A binder to this site on a DUF3768 domain-containing protein from Cyanophyceae has to satisfy two kinds of chemistry at once. Aromatic and other nonpolar side chains, which benefit from being covered, lie among acidic groups that need polar partners if they give up their water. Much of this surface is made of loops, with the rest supplied by strands.

The target's sequence is: MTNQTEKNSTAQICALNDKFRQTFDAKLGKVVITQVVGCLNTNQLQKLLQAVKQFSDFNENNDPWKEHDMGKIELFDEKFFFKIDYFDRQKYQQGIGSEEPYNVDKTFRVMTIMLASEY

The binder is a nanobody, which starts as: EVQLVESGGGLVQPGGSLRLSCAASGFTVSKYTMGWFRQAPGQEREFVAAIRANFGKTDYSDSAEGRFTISRDNAKNTVYLQMNSLKPEDTGVYFCARLKRHSPGFEFDVWGQGTQVTVSS

Predicted starting complex, target first:
């Protein structure tokens, strides 16, 4: 029972993370960039955001839990990460994590786009 | 059962070296961020070093940078802390810890029992 429940939850989390990353759907969470990423010009930032949305190179090194919650993008001779964190919707301002990342009603996602050196 | 067991502590003179080991059972160390912390008598536990699941990226406290090296051996499911140029202020109990998966607040959920490091002449 527990292993199948975990596999179902992981698949649900992965699907939600893909949807959020591909669409930036505000109902699922918010997308933030670091101050350093914010210094990119408009064209560069647009290309970076598009690369995040189109990212598919998940492997054992960057995605050991198979949730698709983190990836590395190389652009402009720089290395960037995107990383999705799961917060409890009611306790988000307190920084409390979600115990149910598969549950959209209880989970608020924050995807941070940063330089790899900031991770 | 999930467990962390530290070893390698001891008494050493200033300037000396020690290598601490943290053997993990019940989970795979490479899937988690693993950290070393230390606690001197009467002090709060403080961060020393971490090695992240993703890309094996390492982080160090200001006091450890340049002197200590965290590493892991995935075949042995073990995390190491190589401590060089030891100083009396490095004295304390050193703990290995595992970061909780899905922890935006850096909550460590498994801790070892600790190993004593004493640096004195």
């Amino acid at each position: 029972m527990t292993n199948q429940t975990e596999k179902n939850s992981t698949a649900q989390i992965c699907a939600l993370n893909d949807k959020f990353r591909q669409t930036f759907d505000a109902k699922l969470g918010k997308v933030v960039i670091t101050q350093v990423v914010g210094c990119l010009n408009t064209n560069q930032l647009q290309k970076l955001l598009q690369a995040v949305k189109q990212f598919s190179d998940f492997n054992e090194n960057n995605d050991p839990w198979k949730e698709h919650d983190m990836g590395k993008i190389e652009l402009f001779d720089e290395k960037f990460f995107f990383k999705i964190d799961y917060f409890d919707r009611q306790k988000y301002q307190q920084g409390i994590g979600s115990e149910e990342p598969y549950n959209v009603d209880k989970t608020f996602r924050v995807m941070t786009i940063m330089l790899a050196s900031e991770y | 059962e999930v467990q962390l067991v530290e070893s390698g502590g001891g008494l050493v003179q200033p300037g000396g070296s020690l290598r601490l080991s943290c053997a993990a059972s019940g989970f795979t160390v490479s899937k988690y961020t693993m950290g070393w912390f230390r606690q001197a008598p009467g002090q709060e536990r403080e961060f020393v070093a971490a090695i992240r699941a993703n890309f094996g990226k390492t982080d160090y406290s200001d006091s450890a940078e340049g002197r200590f090296t965290i590493s892991r051996d995935n075949a042995k499911n073990t995390v190491y802390l190589q401590m060089n140029s030891l100083k009396p202020e490095d004295t304390g109990v050193y703990f290995c810890a595992r970061l909780k998966r899905h922890s935006p607040g850096f909550e460590f959920d498994v801790w070892g029992q600790g190993t004593q490091v004493t640096v004195s002449s």

All structures and effects on binding here are computed rather than measured, so they may be mistaken. Residues are numbered sequentially along each chain, without an antibody numbering scheme.

The starting design uses all three of its binding loops, or CDRs. In CDR1, K31 and Y32 lie against target W65. CDR2 meets a patch that includes target N62, M70, F81 and Y119, while CDR3 reaches the target's acidic E67, D69 and E99 and several aromatic rings. Each variant is made from the current lead and compared with it, beginning with the starting design.

N54Y, in CDR2, ranks worse. The binder's asparagine makes a hydrogen bond to the backbone of target N62 and rests against target M70. Tyrosine is much larger and may not fit there. The model cannot place this variant reliably on the target, so there are no new contacts to inspect, and crowding is only an inference.

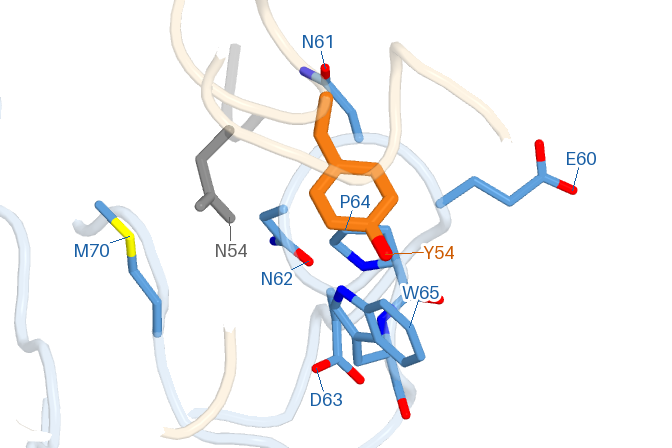
N54Y is overlaid on the starting pose near target N62, P64 and M70, with the old side chain gray, the new one orange and target residues blue. The close-ups each come from a single predicted structure, whose polar contacts are dashed; the discussion ignores those that don't recur across predictions.

With R101V, in CDR3, computed binding goes down. The arginine lies against target W65 and forms salt bridges with target E67 and D69. Valine has neither its reach nor its charge, which probably explains why no dependable complex emerges.

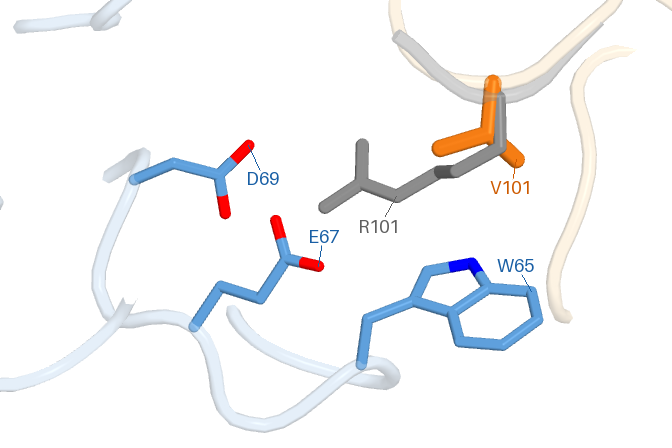
R101V is overlaid on the starting pose beside target W65, E67 and D69.

N54S ranks about the same, and the current lead stays in place. Serine keeps the hydrogen bond to the backbone of target N62 but gives up the contact with target M70. This suggests that touching M70 from this position adds little.

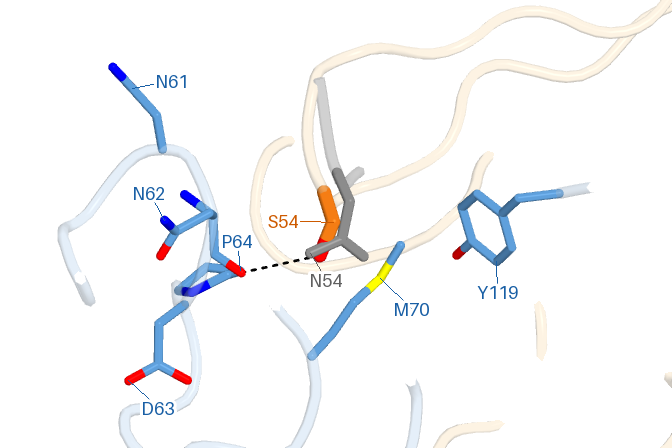
N54S is shown with target N62, P64 and M70.

F55I, in CDR2, is expected to reduce affinity. The phenylalanine nestles among target N62, M70, K72 and F81, whereas the isoleucine variant has no well-defined bound position. Isoleucine is also hydrophobic, so the ring's size and flat shape seem to matter.

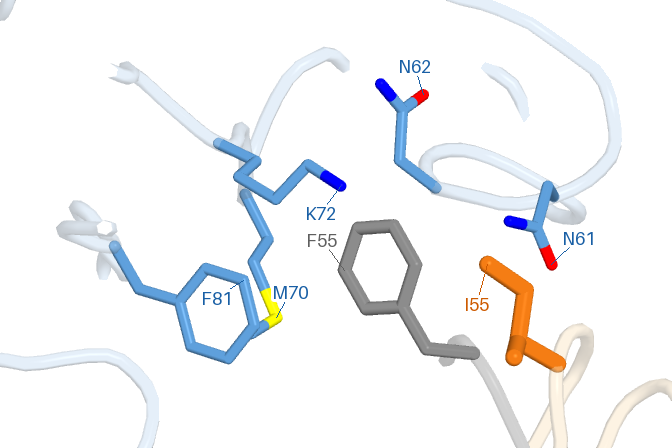
F55I is laid onto the starting pose among target N62, M70, K72 and F81.

F55M makes the nanobody less likely to bind, by the model. Methionine is flexible and can often adapt to a nonpolar hollow, yet the predicted complex is uncertain. A thin chain may be unable to cover the surface that the ring covers around target M70 and F81.

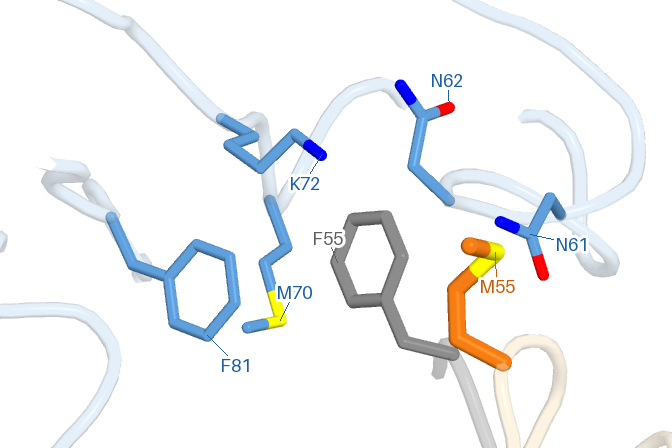
F55M is overlaid on the starting pose near target M70, K72 and F81.

Computed binding goes down with K100H, in CDR3. The lysine forms a salt bridge with target E99. Histidine is shorter and mostly uncharged at neutral pH, so it probably loses that pairing, although its placement is too doubtful to show this.

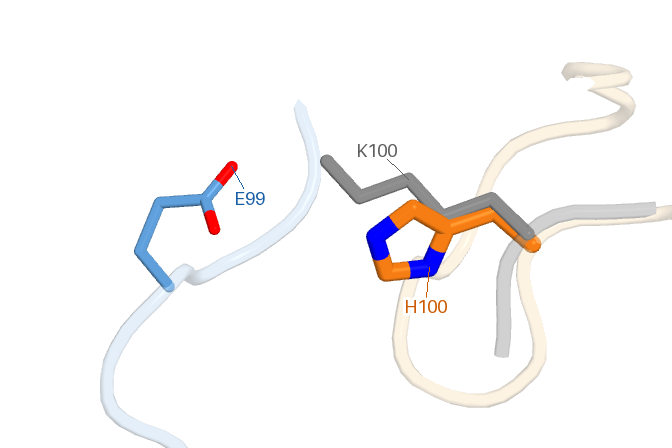
K100H is laid onto the starting pose beside target E99.

R52G, in CDR2, ranks worse. The arginine leans on Y119, the last residue of the target sequence. Glycine removes the side chain and makes the backbone more flexible. Either change could be responsible, and without a trustworthy complex the two cannot be separated.

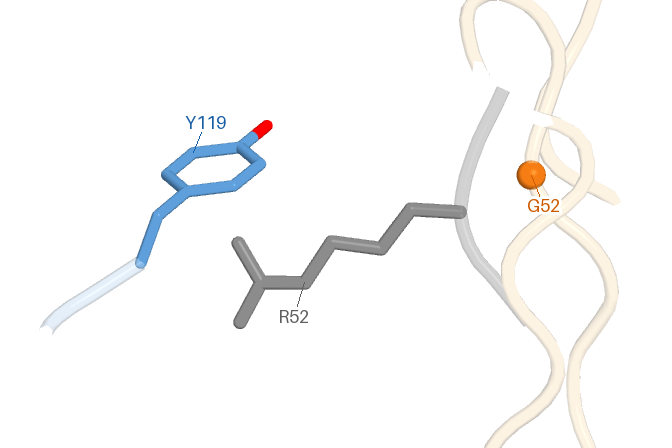
R52G is shown next to target Y119.

The CDR3 substitution P104E is expected to reduce affinity. Proline sits against target F87 and G97 and restricts the shape of its own loop. The glutamate variant is not docked with any certainty. It may loosen the loop, and it brings negative charge toward an already acidic surface.

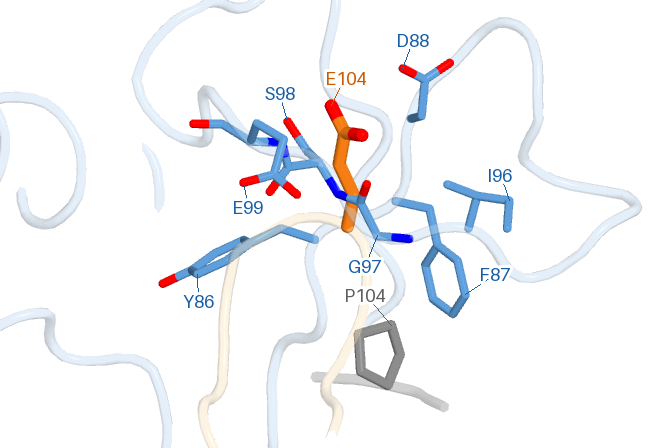
P104E is overlaid on the starting pose near target F87, G97 and E99.

By the model, N54D is less likely to bind. Aspartate is nearly the same size as asparagine, but its charged side chain cannot donate a hydrogen bond to the backbone of target N62. No reliable structure results, though with size largely ruled out, a poorly accommodated charge is a plausible cause.

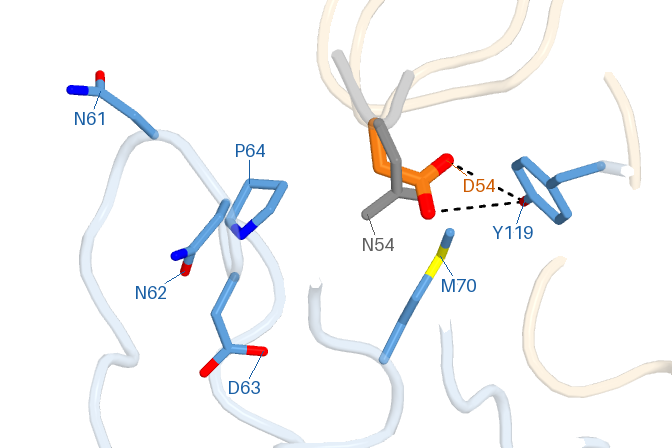
N54D is shown with target N62, D63 and M70.

K100N ranks worse than the current lead. Asparagine is polar but short and neutral, so it cannot reproduce the lysine's salt bridge to target E99. Its own contacts are unresolved, but polarity alone appears insufficient here.

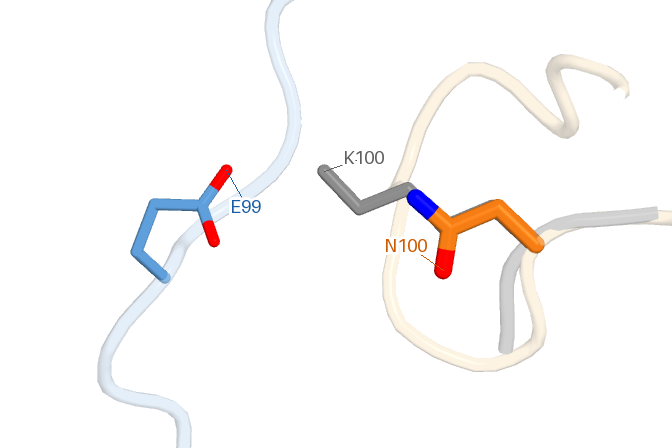
K100N is overlaid on the starting pose next to target E99.

For K100Y, computed binding also goes down, and the model settles on no clear arrangement. Tyrosine offers length and an aromatic face, but no charge to pair with target E99. Histidine, asparagine and tyrosine differ widely in shape, so the missing positive charge is their likeliest shared problem.

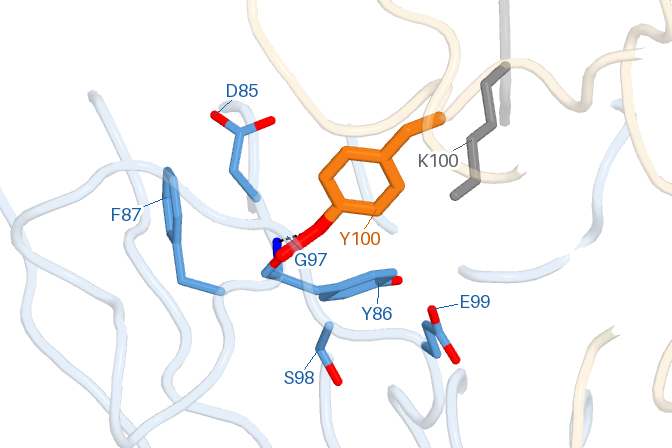
K100Y is shown near target Y86, F87 and E99.

F55T is expected to reduce affinity. Threonine is small and partly polar, and would probably leave empty much of the space that phenylalanine fills beside target M70 and F81. The modelled complex is too uncertain to confirm this.

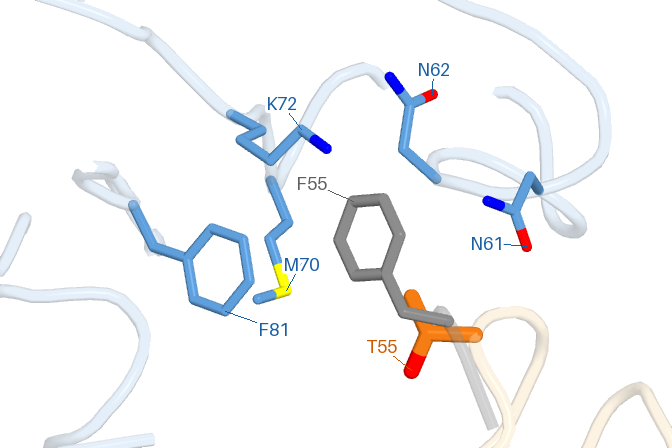
F55T is laid onto the starting pose among target N62, M70, K72 and F81.

F55H ranks worse, again without a convincing bound structure. Histidine keeps a flat aromatic ring, but a smaller and more polar one. Taken with isoleucine, methionine and threonine, this suggests that the patch around target M70 and F81 prefers a side chain that is large, flat and nonpolar all at once.

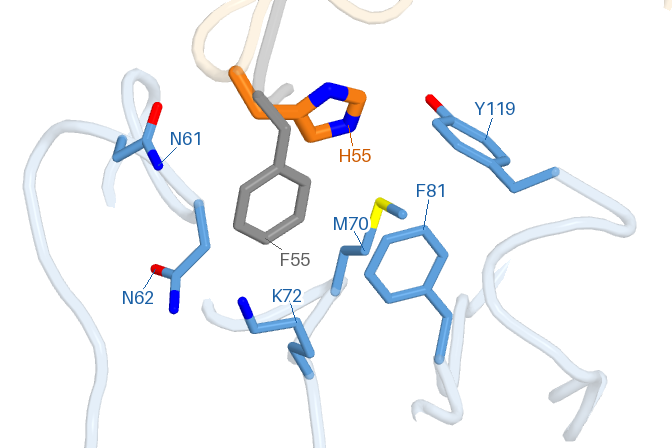
F55H is overlaid on the starting pose near target M70, F81 and Y119.

With K31M, in CDR1, the nanobody is less likely to bind, by the model. The lysine lies against target W65 and hydrogen-bonds to it through the binder's backbone. Methionine could in principle do both, yet it yields no reliable placement. The contacts do not explain this result.

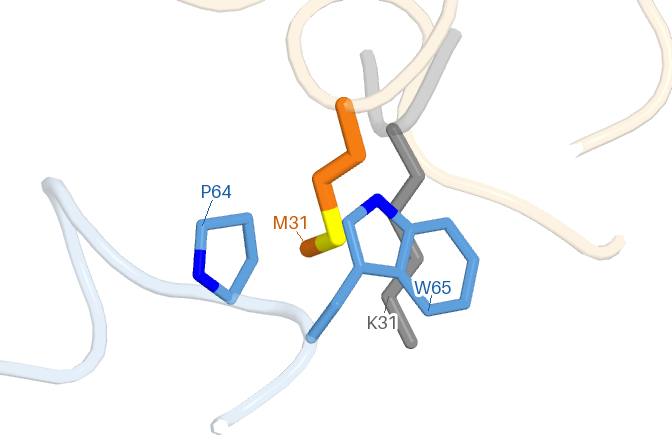
K31M is shown beside target P64 and W65.

N54P ranks better and becomes the current lead. The hydrogen bond to target N62 and the contact with target M70 give way to proline packing against target N62 and P64. Binder K31 also gains a contact with P64. Proline may fit this target loop closely while stiffening CDR2. Since the hydrogen bond is dispensable here, its loss alone is an unlikely account of the tyrosine and aspartate results.

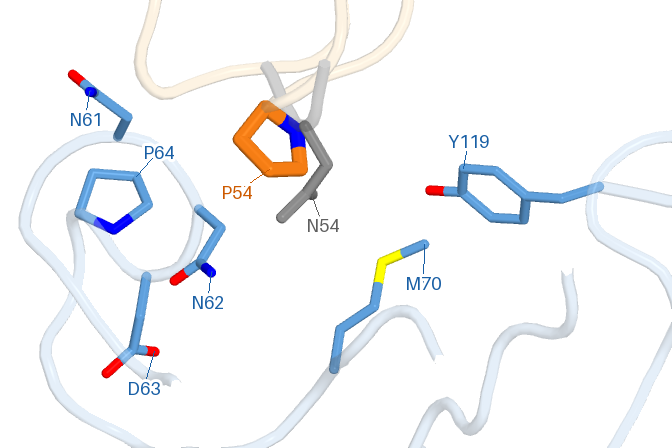
N54P is shown with target N62, P64 and M70.

Computed binding goes up with K57I, in CDR2, making N54P+K57I the current lead. Lysine touches target Y119 and hydrogen-bonds to its backbone. Isoleucine loses that bond but lies against both Y119 and target F81, and binder F55 regains the contact with target K72 seen in the starting design. Added nonpolar packing apparently outweighs the lost polar interaction.

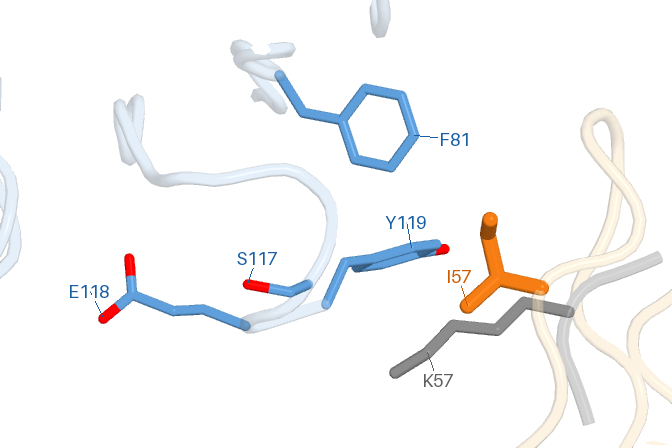
K57I is shown near target F81 and Y119.

R101Y ranks far worse. In the current lead, the arginine rests on target W65 and forms a salt bridge with target E67. Tyrosine still touches both, but cannot make the ion pair. Binder H102 also loses its contact with target P101, while the backbone of binder A53 gains a hydrogen bond to target Y119. That gain evidently does not compensate, and the lost charge is probably the main cost.

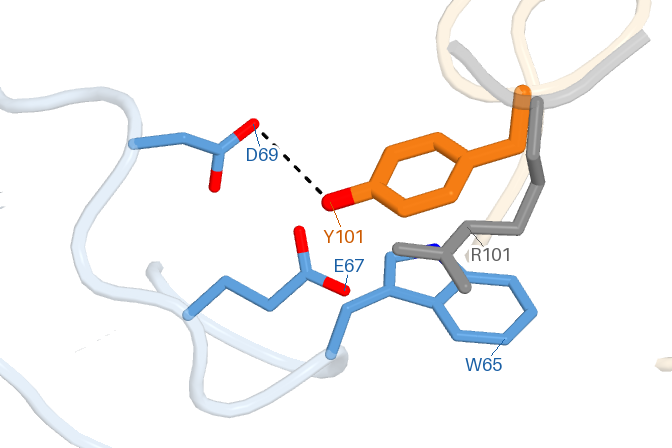
R101Y is shown with target W65, E67 and D69.

T33D, in CDR1, is expected to enhance affinity and joins N54P+K57I in the current lead. Threonine has no consistent contact with the target, and aspartate only grazes target Y119. So marginal a contact does not explain the gain. An indirect effect on the binder's loops is possible, but remains a guess.

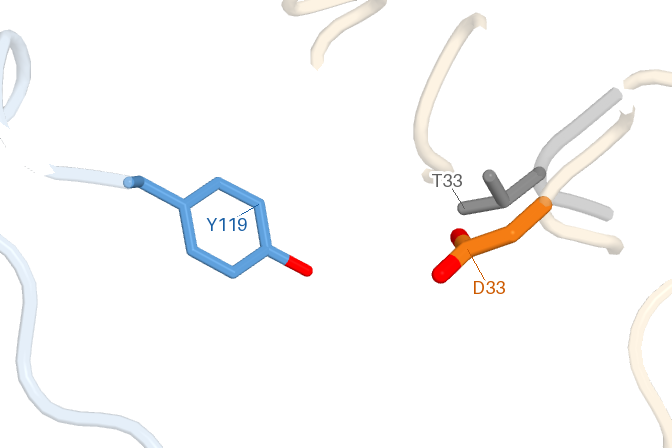
T33D is shown with target Y119.

With R101F, computed binding goes down sharply, and the substitution is not kept. Phenylalanine might cover target W65, but it cannot replace the salt bridge to target E67, and the model finds no dependable complex. As with valine and tyrosine, the result points to a need for a long, positively charged side chain.

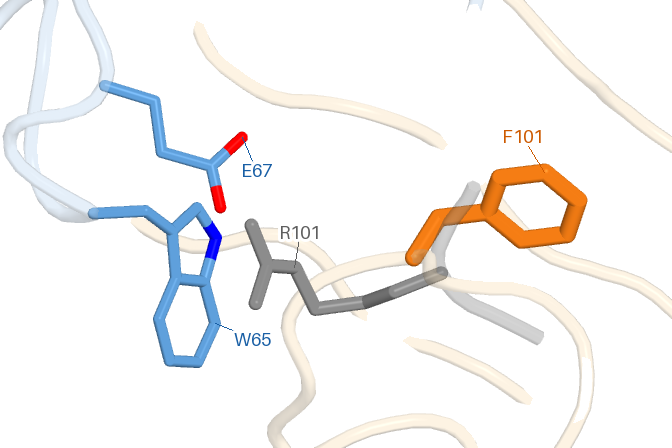
R101F is shown beside target W65 and E67.

The best design overall is T33D+N54P+K57I. It ranks far better than the starting design, although its interface is predicted with only moderate confidence.

Its sequence is: EVQLVESGGGLVQPGGSLRLSCAASGFTVSKYDMGWFRQAPGQEREFVAAIRAPFGITDYSDSAEGRFTISRDNAKNTVYLQMNSLKPEDTGVYFCARLKRHSPGFEFDVWGQGTQVTVSS

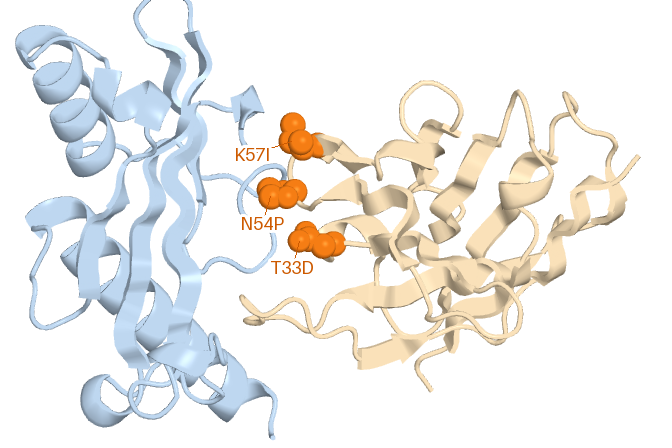
The final complex is shown with the target pale blue, the binder pale orange and the side chains changed by T33D+N54P+K57I as orange spheres.

For this target, the predictions favor positive charge in CDR3 and close nonpolar packing in CDR2. Binder K100 pairs with target E99, and binder R101 pairs with target E67 while covering target W65. Beside them, H102 hydrogen-bonds to target E67 and touches target Y86 and P101, and binder P104 meets target F87 and G97. In CDR1, K31 and Y32 lie against target W65. Y32 and H102 are never varied, so their importance rests on contacts alone.

In CDR2, the favored side chains are phenylalanine at 55 for the patch around target M70 and F81, compact proline at 54 against target N62 and P64, and nonpolar isoleucine at 57 against target F81 and Y119. Aspartate is preferred to threonine at binder position 33, for unclear reasons. On the binder, the predictions argue against neutral replacements at 100 and 101, smaller or more polar residues at 55, a bulky ring or negative charge at 54, and glutamate at 104. They also favor keeping R52 over glycine and K31 over methionine.